Scientist: The target is an ArsR family transcriptional regulator from Limisphaerales, possibly just one domain: MHLEPHLLSCLDRLHPHLAREEVLTLEVNAWLSRPVTLTEVRRLLHRFEQQGWVVGVRAQAGHTLWKITSAGRAVLAEWELGL

The starting nanobody, numbered sequentially along the chain, is: QVQLVESGGGPVEAGGSLRLSCAASGRNLRFIVIAWFRQAPGKEREFLSVLSNLGGRTSIADSVKGRFTMSRDPAKITVYLQMNGLKPEDTAVYYCAAADIGRPVRRTSPENYDDWGQGTQVTVSS

Here is the predicted structure of the unmutated complex.
């Protein structure tokens, strides 16, 4: 089972709001039987950014805020519907 | 792990309409996709439509596009199949099925769903 659809779905639900990594980790973990770590969520977010599916914005306090792009929303739809 | 109960089937005249319901319960309902399939006597299960529970996105098979639509009640874990312009060839047992969105598989294949309802009979008379 791949966690990429779960994480991207959480960003889609929060759109257009930016989200903290810790919030995304809590959101993904709310319904999983085996929780994922903040480190794993961070790695996935950076991988998504490399693909253009999300954008990271550095906040003044030094943490990164994340949002899904239109390309990310298109990929999520393909994963959800099994295209 | 997910329990599914179909309802709303029954007899209907050709050209008529029915709305089927699939009520889902259990754990991990946030990240499931729910699909409708049907099985006519002597045939394999045929994919009709799929809906993502969290995102609300849907896809529908070409064979029923324009006649059938899939929707959900966002306040409940209930999905619907609205069937219009029914024909005798739509006679079948209709099933809903569920899978986790994290499975990297085609949603059109019945073997890729872990949880199934018991089905509801639709009978279209000419």
């Amino acid at each position: 089972m791949h966690l990429e659809p779960h994480l991207l779905s959480c960003l889609d639900r929060l759109h257009p709001h930016l989200a903290r990594e810790e919030v995304l980790t809590l959101e993904v973990n709310a319904w999983l039987s085996r929780p994922v770590t903040l480190t794993e969520v961070r790695r996935l977010l950076h991988r998504f950014e490399q693909q253009g599916w999300v954008v990271g914005v550095r906040a003044q306090a030094g943490h990164t805020l994340w949002k899904i792009t239109s390309a990310g929303r298109a990929v999520l739809a393909e994963w959800e519907l099994g295209l | 792990q997910v329990q599914l109960v179909e309802s709303g089937g029954g007899p209907v005249e050709a050209g008529g309409s029915l709305r089927l319901s699939c009520a889902a319960s259990g754990r991990n309902l946030r990240f499931i996709v729910i699909a409708w399939f049907r099985q006519a006597p002597g045939k394999e299960r045929e994919f009709l439509s799929v809906l993502s529970n969290l995102g609300g996105r849907t896809s529908i098979a070409d064979s029923v596009k324009g006649r059938f639509t899939m929707s959900r009640d966002p306040a409940k874990i209930t999905v619907y199949l609205q069937m219009n312009g029914l024909k005798p060839e739509d006679t079948a047992v209709y099933y809903c099925a569920a899978a986790d969105i994290g499975r990297p598989v085609r949603r059109t294949s019945p073997e890729n769903y872990d949880d199934w309802g018991q089905g509801t009979q639709v009978t279209v008379s000419s």

Colleague: All structures and outcomes here are computational predictions, not assay results.

Scientist: Could R57Y with I101F cost the binder some of its predicted grip?

Colleague: Yes, the predicted grip loosens sharply, and no reliable pose emerges. In the parent sequence, CDR2's Arg57 forms salt bridges with target Asp12 and Glu80, while CDR3's Ile101 rests on target Pro5 and His6. Lost charge pairing or added bulk could be responsible.

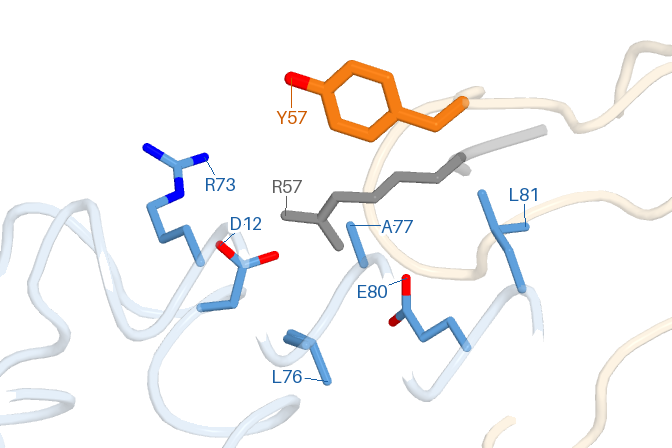
R57Y on the parent's pose near target Asp12, Arg73 and Glu80, with the old side chain gray, the new one orange and target residues blue. In every panel, a dashed line is a polar contact in that particular model; some don't hold up in repeat predictions, and the text doesn't count them.

Scientist: Is the R107Y mutant predicted to bind less well than the parent sequence?

Colleague: Yes, much weaker binding is predicted, with no dependable pose. CDR3's Arg107 hydrogen-bonds to the backbone of target Trp79 and Glu80 and lies against Leu81 and Gly82. Arginine suits the exposed carbonyls at a helix's end, and tyrosine probably cannot serve both.

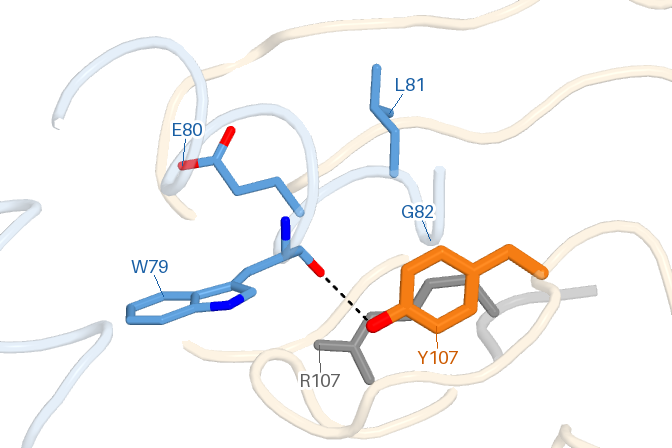
R107Y beside target Trp79, Glu80, Leu81 and Gly82.

Scientist: Does the D100L and R103W mutant outperform the parent sequence?

Colleague: No, it is predicted to underperform badly, and its placement is uncertain. In CDR3, Asp100 touches target Met1 and hydrogen-bonds to His6, whereas Arg103 only grazes Met1. Leucine cannot keep that bond, though the tryptophan may also hurt.

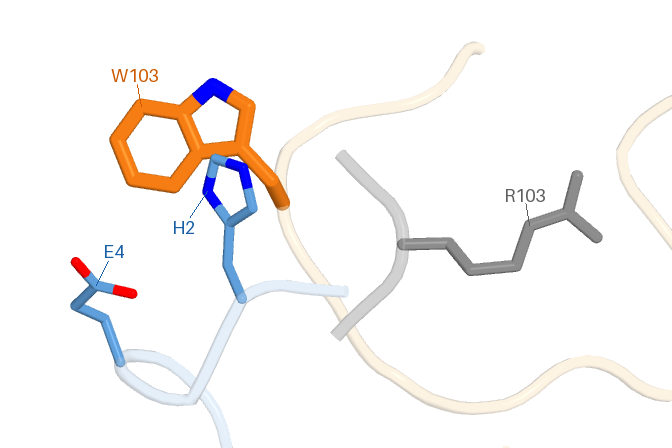
R103W on the parent's pose near target His2 and Glu4.

Scientist: Is R30Y an improvement or a regression?

Colleague: A large predicted improvement, so it joins the parent sequence. CDR1's Arg30 had a salt bridge with target Glu27 and leaned on Trp31. Tyr30 instead hydrogen-bonds to target Arg13 and Glu27, packs against Arg13 and makes a backbone hydrogen bond with Ser9. A neutral ring with a hydroxyl plausibly suits this patch of mixed charge better.

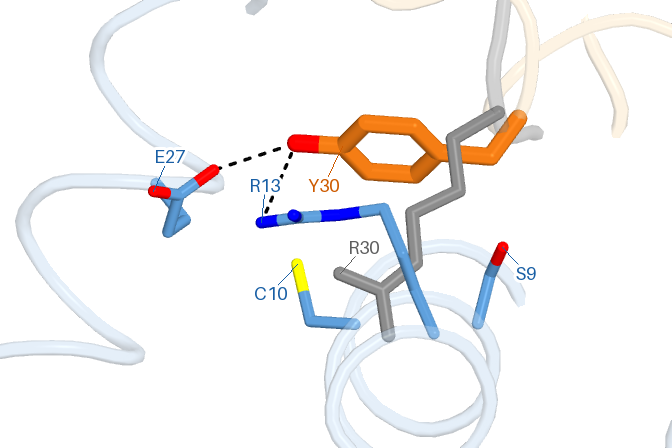
R30Y among target Ser9, Cys10, Arg13 and Glu27, with the old binder laid onto the new pose.

Scientist: Any predicted binding benefit from V50Y?

Colleague: None. It is a major predicted liability, leaving no credible pose. CDR2's Val50 makes a compact hydrophobic contact with target Leu81, where a tyrosine ring may not fit.

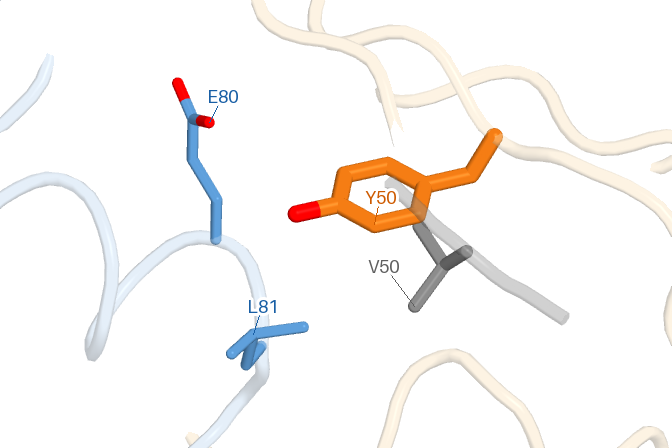
V50Y beside target Glu80 and Leu81.

Scientist: Is L54F predicted to make it bind better?

Colleague: Yes, predicted binding goes up, and the mutation is kept. In the current pose, CDR2's Leu54 touches target Asp12, Arg73 and Leu76; Phe54 touches only Arg73. Binder Gln1 gains contact with target Trp31, while binder Ser52 loses its hydrogen bond to target Glu80. An aromatic ring can pair well with arginine, but these contacts do not clearly explain the gain.

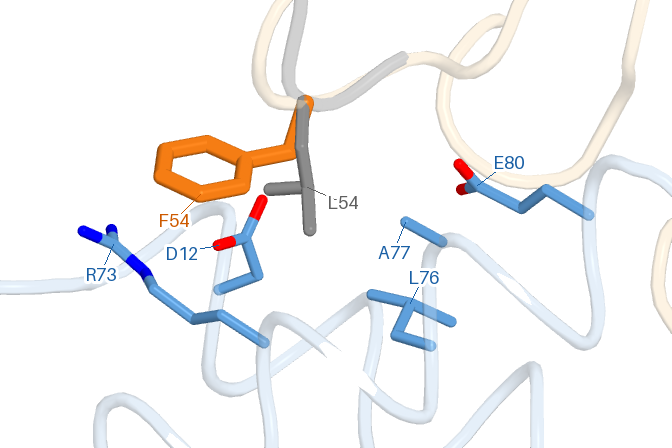
L54F near target Asp12, Arg73 and Leu76.

Scientist: Could R107Y loosen the modelled grip of this updated parent sequence?

Colleague: Yes, the modelled grip is far looser, and the pose is again unresolved. Binder Arg107 still bonds to the backbone of target Trp79 and Glu80, so the same loss probably applies.

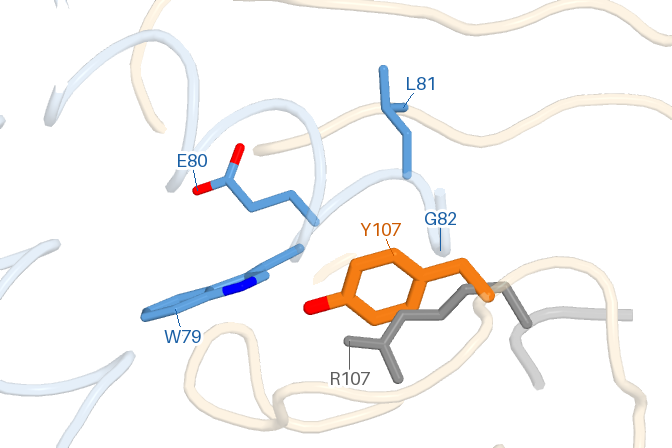
R107Y in the updated parent, near target Trp79 through Gly82.

Scientist: Is weaker binding predicted for S52N?

Colleague: Yes, far weaker binding is predicted, without a trustworthy pose. CDR2's Ser52 nestles against target Ala77, Glu80 and Leu81. Asparagine is also polar, so its extra size is the likelier problem.

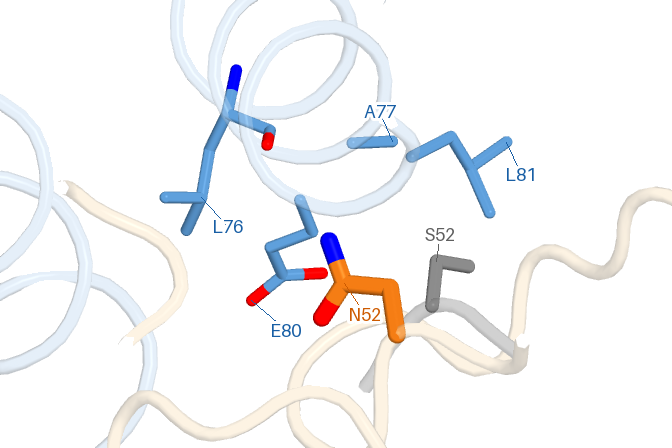
S52N on the parent's pose beside target Ala77, Glu80 and Leu81.

Scientist: Does F31S with R107Q outperform the parent sequence?

Colleague: No, it falls far behind in the predictions and finds no convincing pose. CDR1's Phe31 packs among target His6, Ser9, Cys10, Val28 and Trp31, a space serine would leave largely empty. Glutamine at binder position 107 also removes the charge facing the helix end. Either could account for the drop.

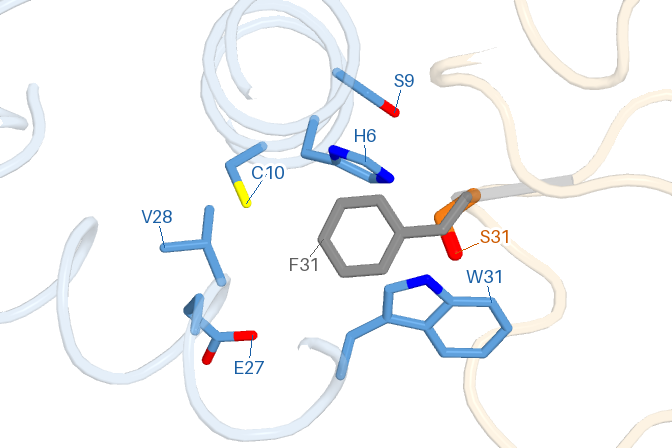
F31S on the parent's pose among target His6, Cys10, Val28 and Trp31.

Scientist: Is L51Y a step forward or back?

Colleague: A long step back in predicted binding. CDR2's Leu51 only brushes target Leu81, and Tyr51 makes no consistent contact. The pose shifts: binder Gln1 and Asn28 leave target Trp31, and binder Tyr30 loses its backbone bond to target Ser9. New contacts, including binder Tyr30 with target Trp31 and binder Phe54 with target Ser9, apparently fail to compensate. The ring may disturb how CDR2 sits.

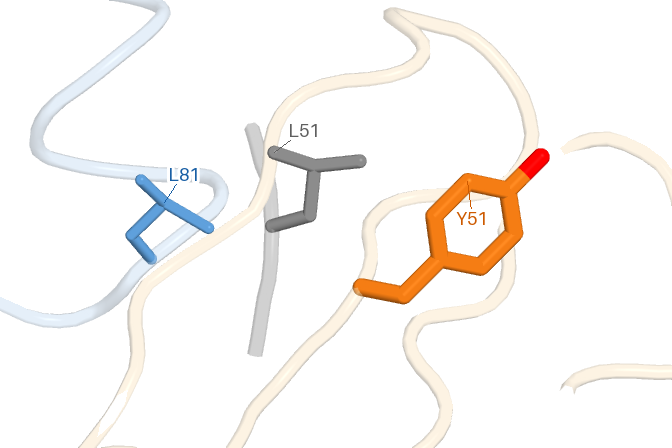
L51Y near target Leu81.

Scientist: Any benefit from N28Y with F54D?

Colleague: Yes, a predicted benefit, and both enter the parent sequence. CDR1's Asn28 touched only target Trp31; Tyr28 spreads over Glu27, Ala30 and Trp31. Binder Asp54 gives up the contact with target Arg73 and gains no lasting partner. Elsewhere, binder Arg107 picks up target Gly82, and binder Ser52 parts from target Glu80. The broader aromatic packing is a plausible cause, but neither mutation is tested alone.

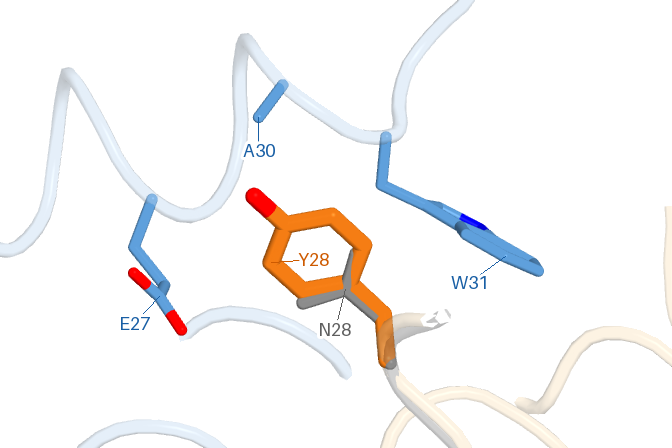
N28Y beside target Glu27, Ala30 and Trp31.

Scientist: Does G102E improve predicted binding?

Colleague: No, it is predicted to bind far worse, with no settled pose. CDR3's Gly102 forms a backbone-to-backbone hydrogen bond with target His2. That close approach may depend on glycine's flexibility and lack of a side chain.

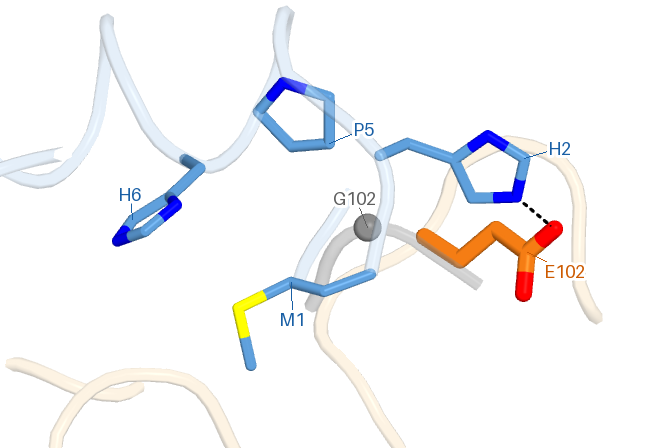
G102E near target Met1, His2, Pro5 and His6.

Scientist: Could V50Y with R57F cost some of the computed grip?

Colleague: Yes, a great deal in the model, which cannot place the binder reliably. Binder Val50 and Arg57 both now rest on target Leu81, and two rings may crowd it. V50Y was already damaging alone, so this says little about R57F.

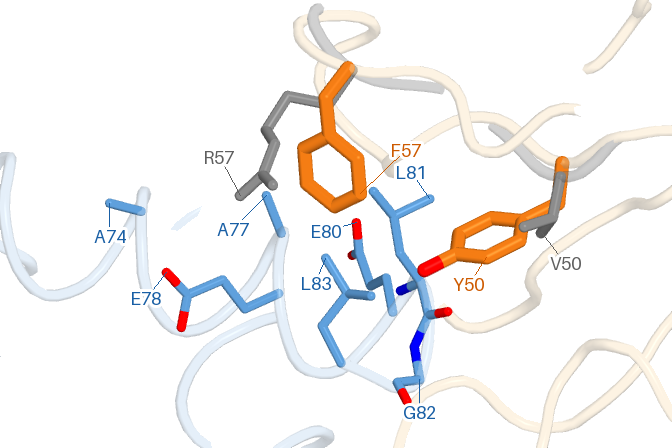
R57F and V50Y on the parent's pose around target Ala77, Glu80 and Leu81.

Scientist: Is the T58N mutant expected to bind less well?

Colleague: No, comparable binding is predicted, and the parent sequence stays. Threonine and asparagine at this CDR2 position both just skim target Leu81, so the swap probably changes little.

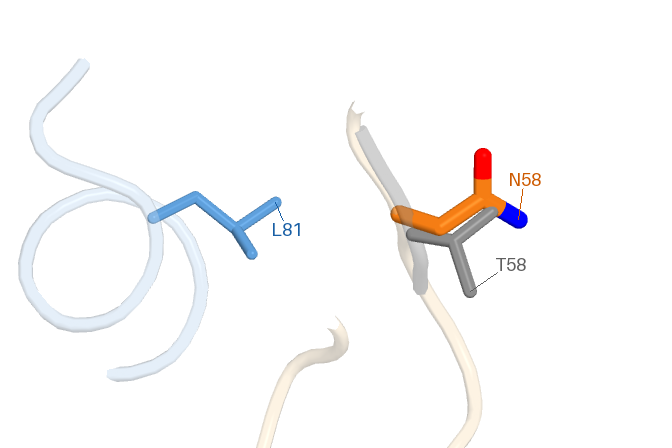
T58N near target Leu81.

Scientist: Does F31W with R107E beat the parent sequence?

Colleague: No, its predicted binding is far poorer and its pose doubtful. Binder Phe31 is surrounded by target His6, Ser9, Cys10, Glu27, Val28 and Trp31, so tryptophan may be too big. Binder Glu107 cannot donate arginine's hydrogen bonds and would put negative charge by the backbone carbonyls. The two effects cannot be separated.

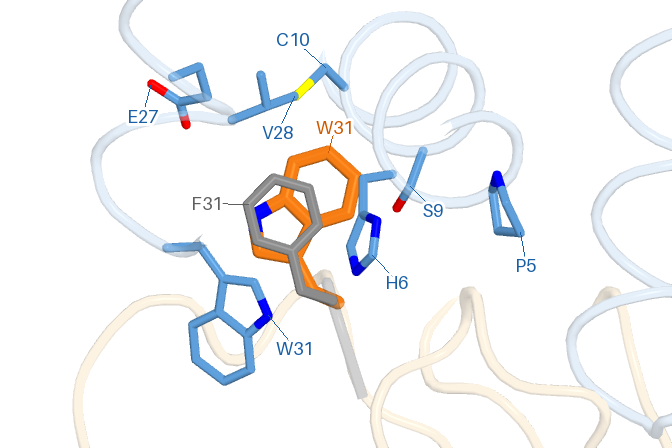
F31W on the parent's pose among target His6, Cys10, Val28 and Trp31.

Scientist: Is D100R an improvement or a regression?

Colleague: A steep predicted regression, with no well-defined pose. Binder Asp100 touches target Met1 and Trp31 and hydrogen-bonds to His6 and Trp31. A short carboxylate can accept bonds from those rings' NH groups, which a long, positive arginine probably cannot replace.

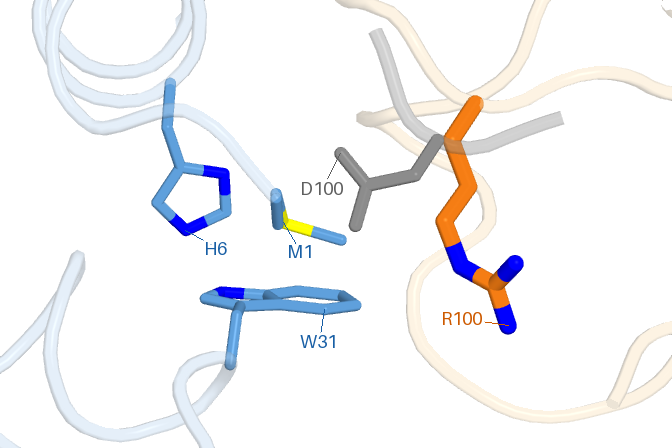
D100R near target Met1, His6 and Trp31.

Scientist: Which design comes out best overall?

Colleague: The one with N28Y, R30Y and F54D, the last replacing the interim L54F. It has a confidently modelled interface and far better predicted binding than the start: QVQLVESGGGPVEAGGSLRLSCAASGRYLYFIVIAWFRQAPGKEREFLSVLSNDGGRTSIADSVKGRFTMSRDPAKITVYLQMNGLKPEDTAVYYCAAADIGRPVRRTSPENYDDWGQGTQVTVSS

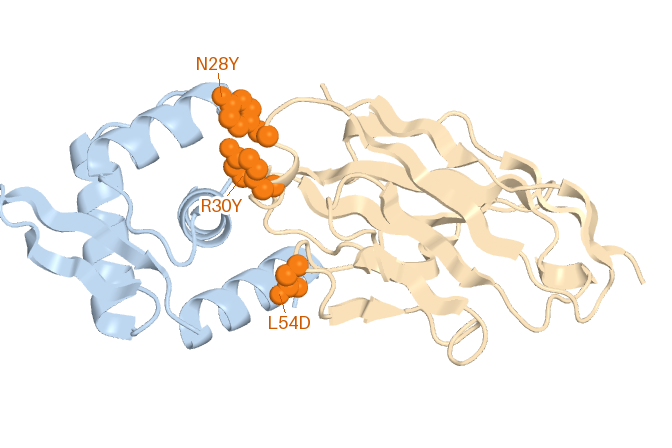
The final complex, with the target pale blue, the binder pale orange and side chains that differ from the start as orange spheres.

Scientist: What does this target want from a binder?

Colleague: The predictions favor aromatics in CDR1: Tyr30 by target Arg13 and Glu27, Phe31 between target His6 and Trp31, and probably Tyr28 over Trp31. Only Tyr30's contribution is isolated. In CDR3, they favor Asp100 as an acceptor for target His6 and Trp31, Gly102 against the backbone of target His2, and Arg107 as a donor to the backbone of target Trp79 and Glu80.

Near target Leu81, they favor keeping the binder's compact Val50 and Ser52, along with Leu51, while binder positions 54 and 58 appear more tolerant. The changes to avoid are extra bulk at binder positions 50 to 52, a large side chain at 102, charge reversal at 100 and loss of the arginine at 107.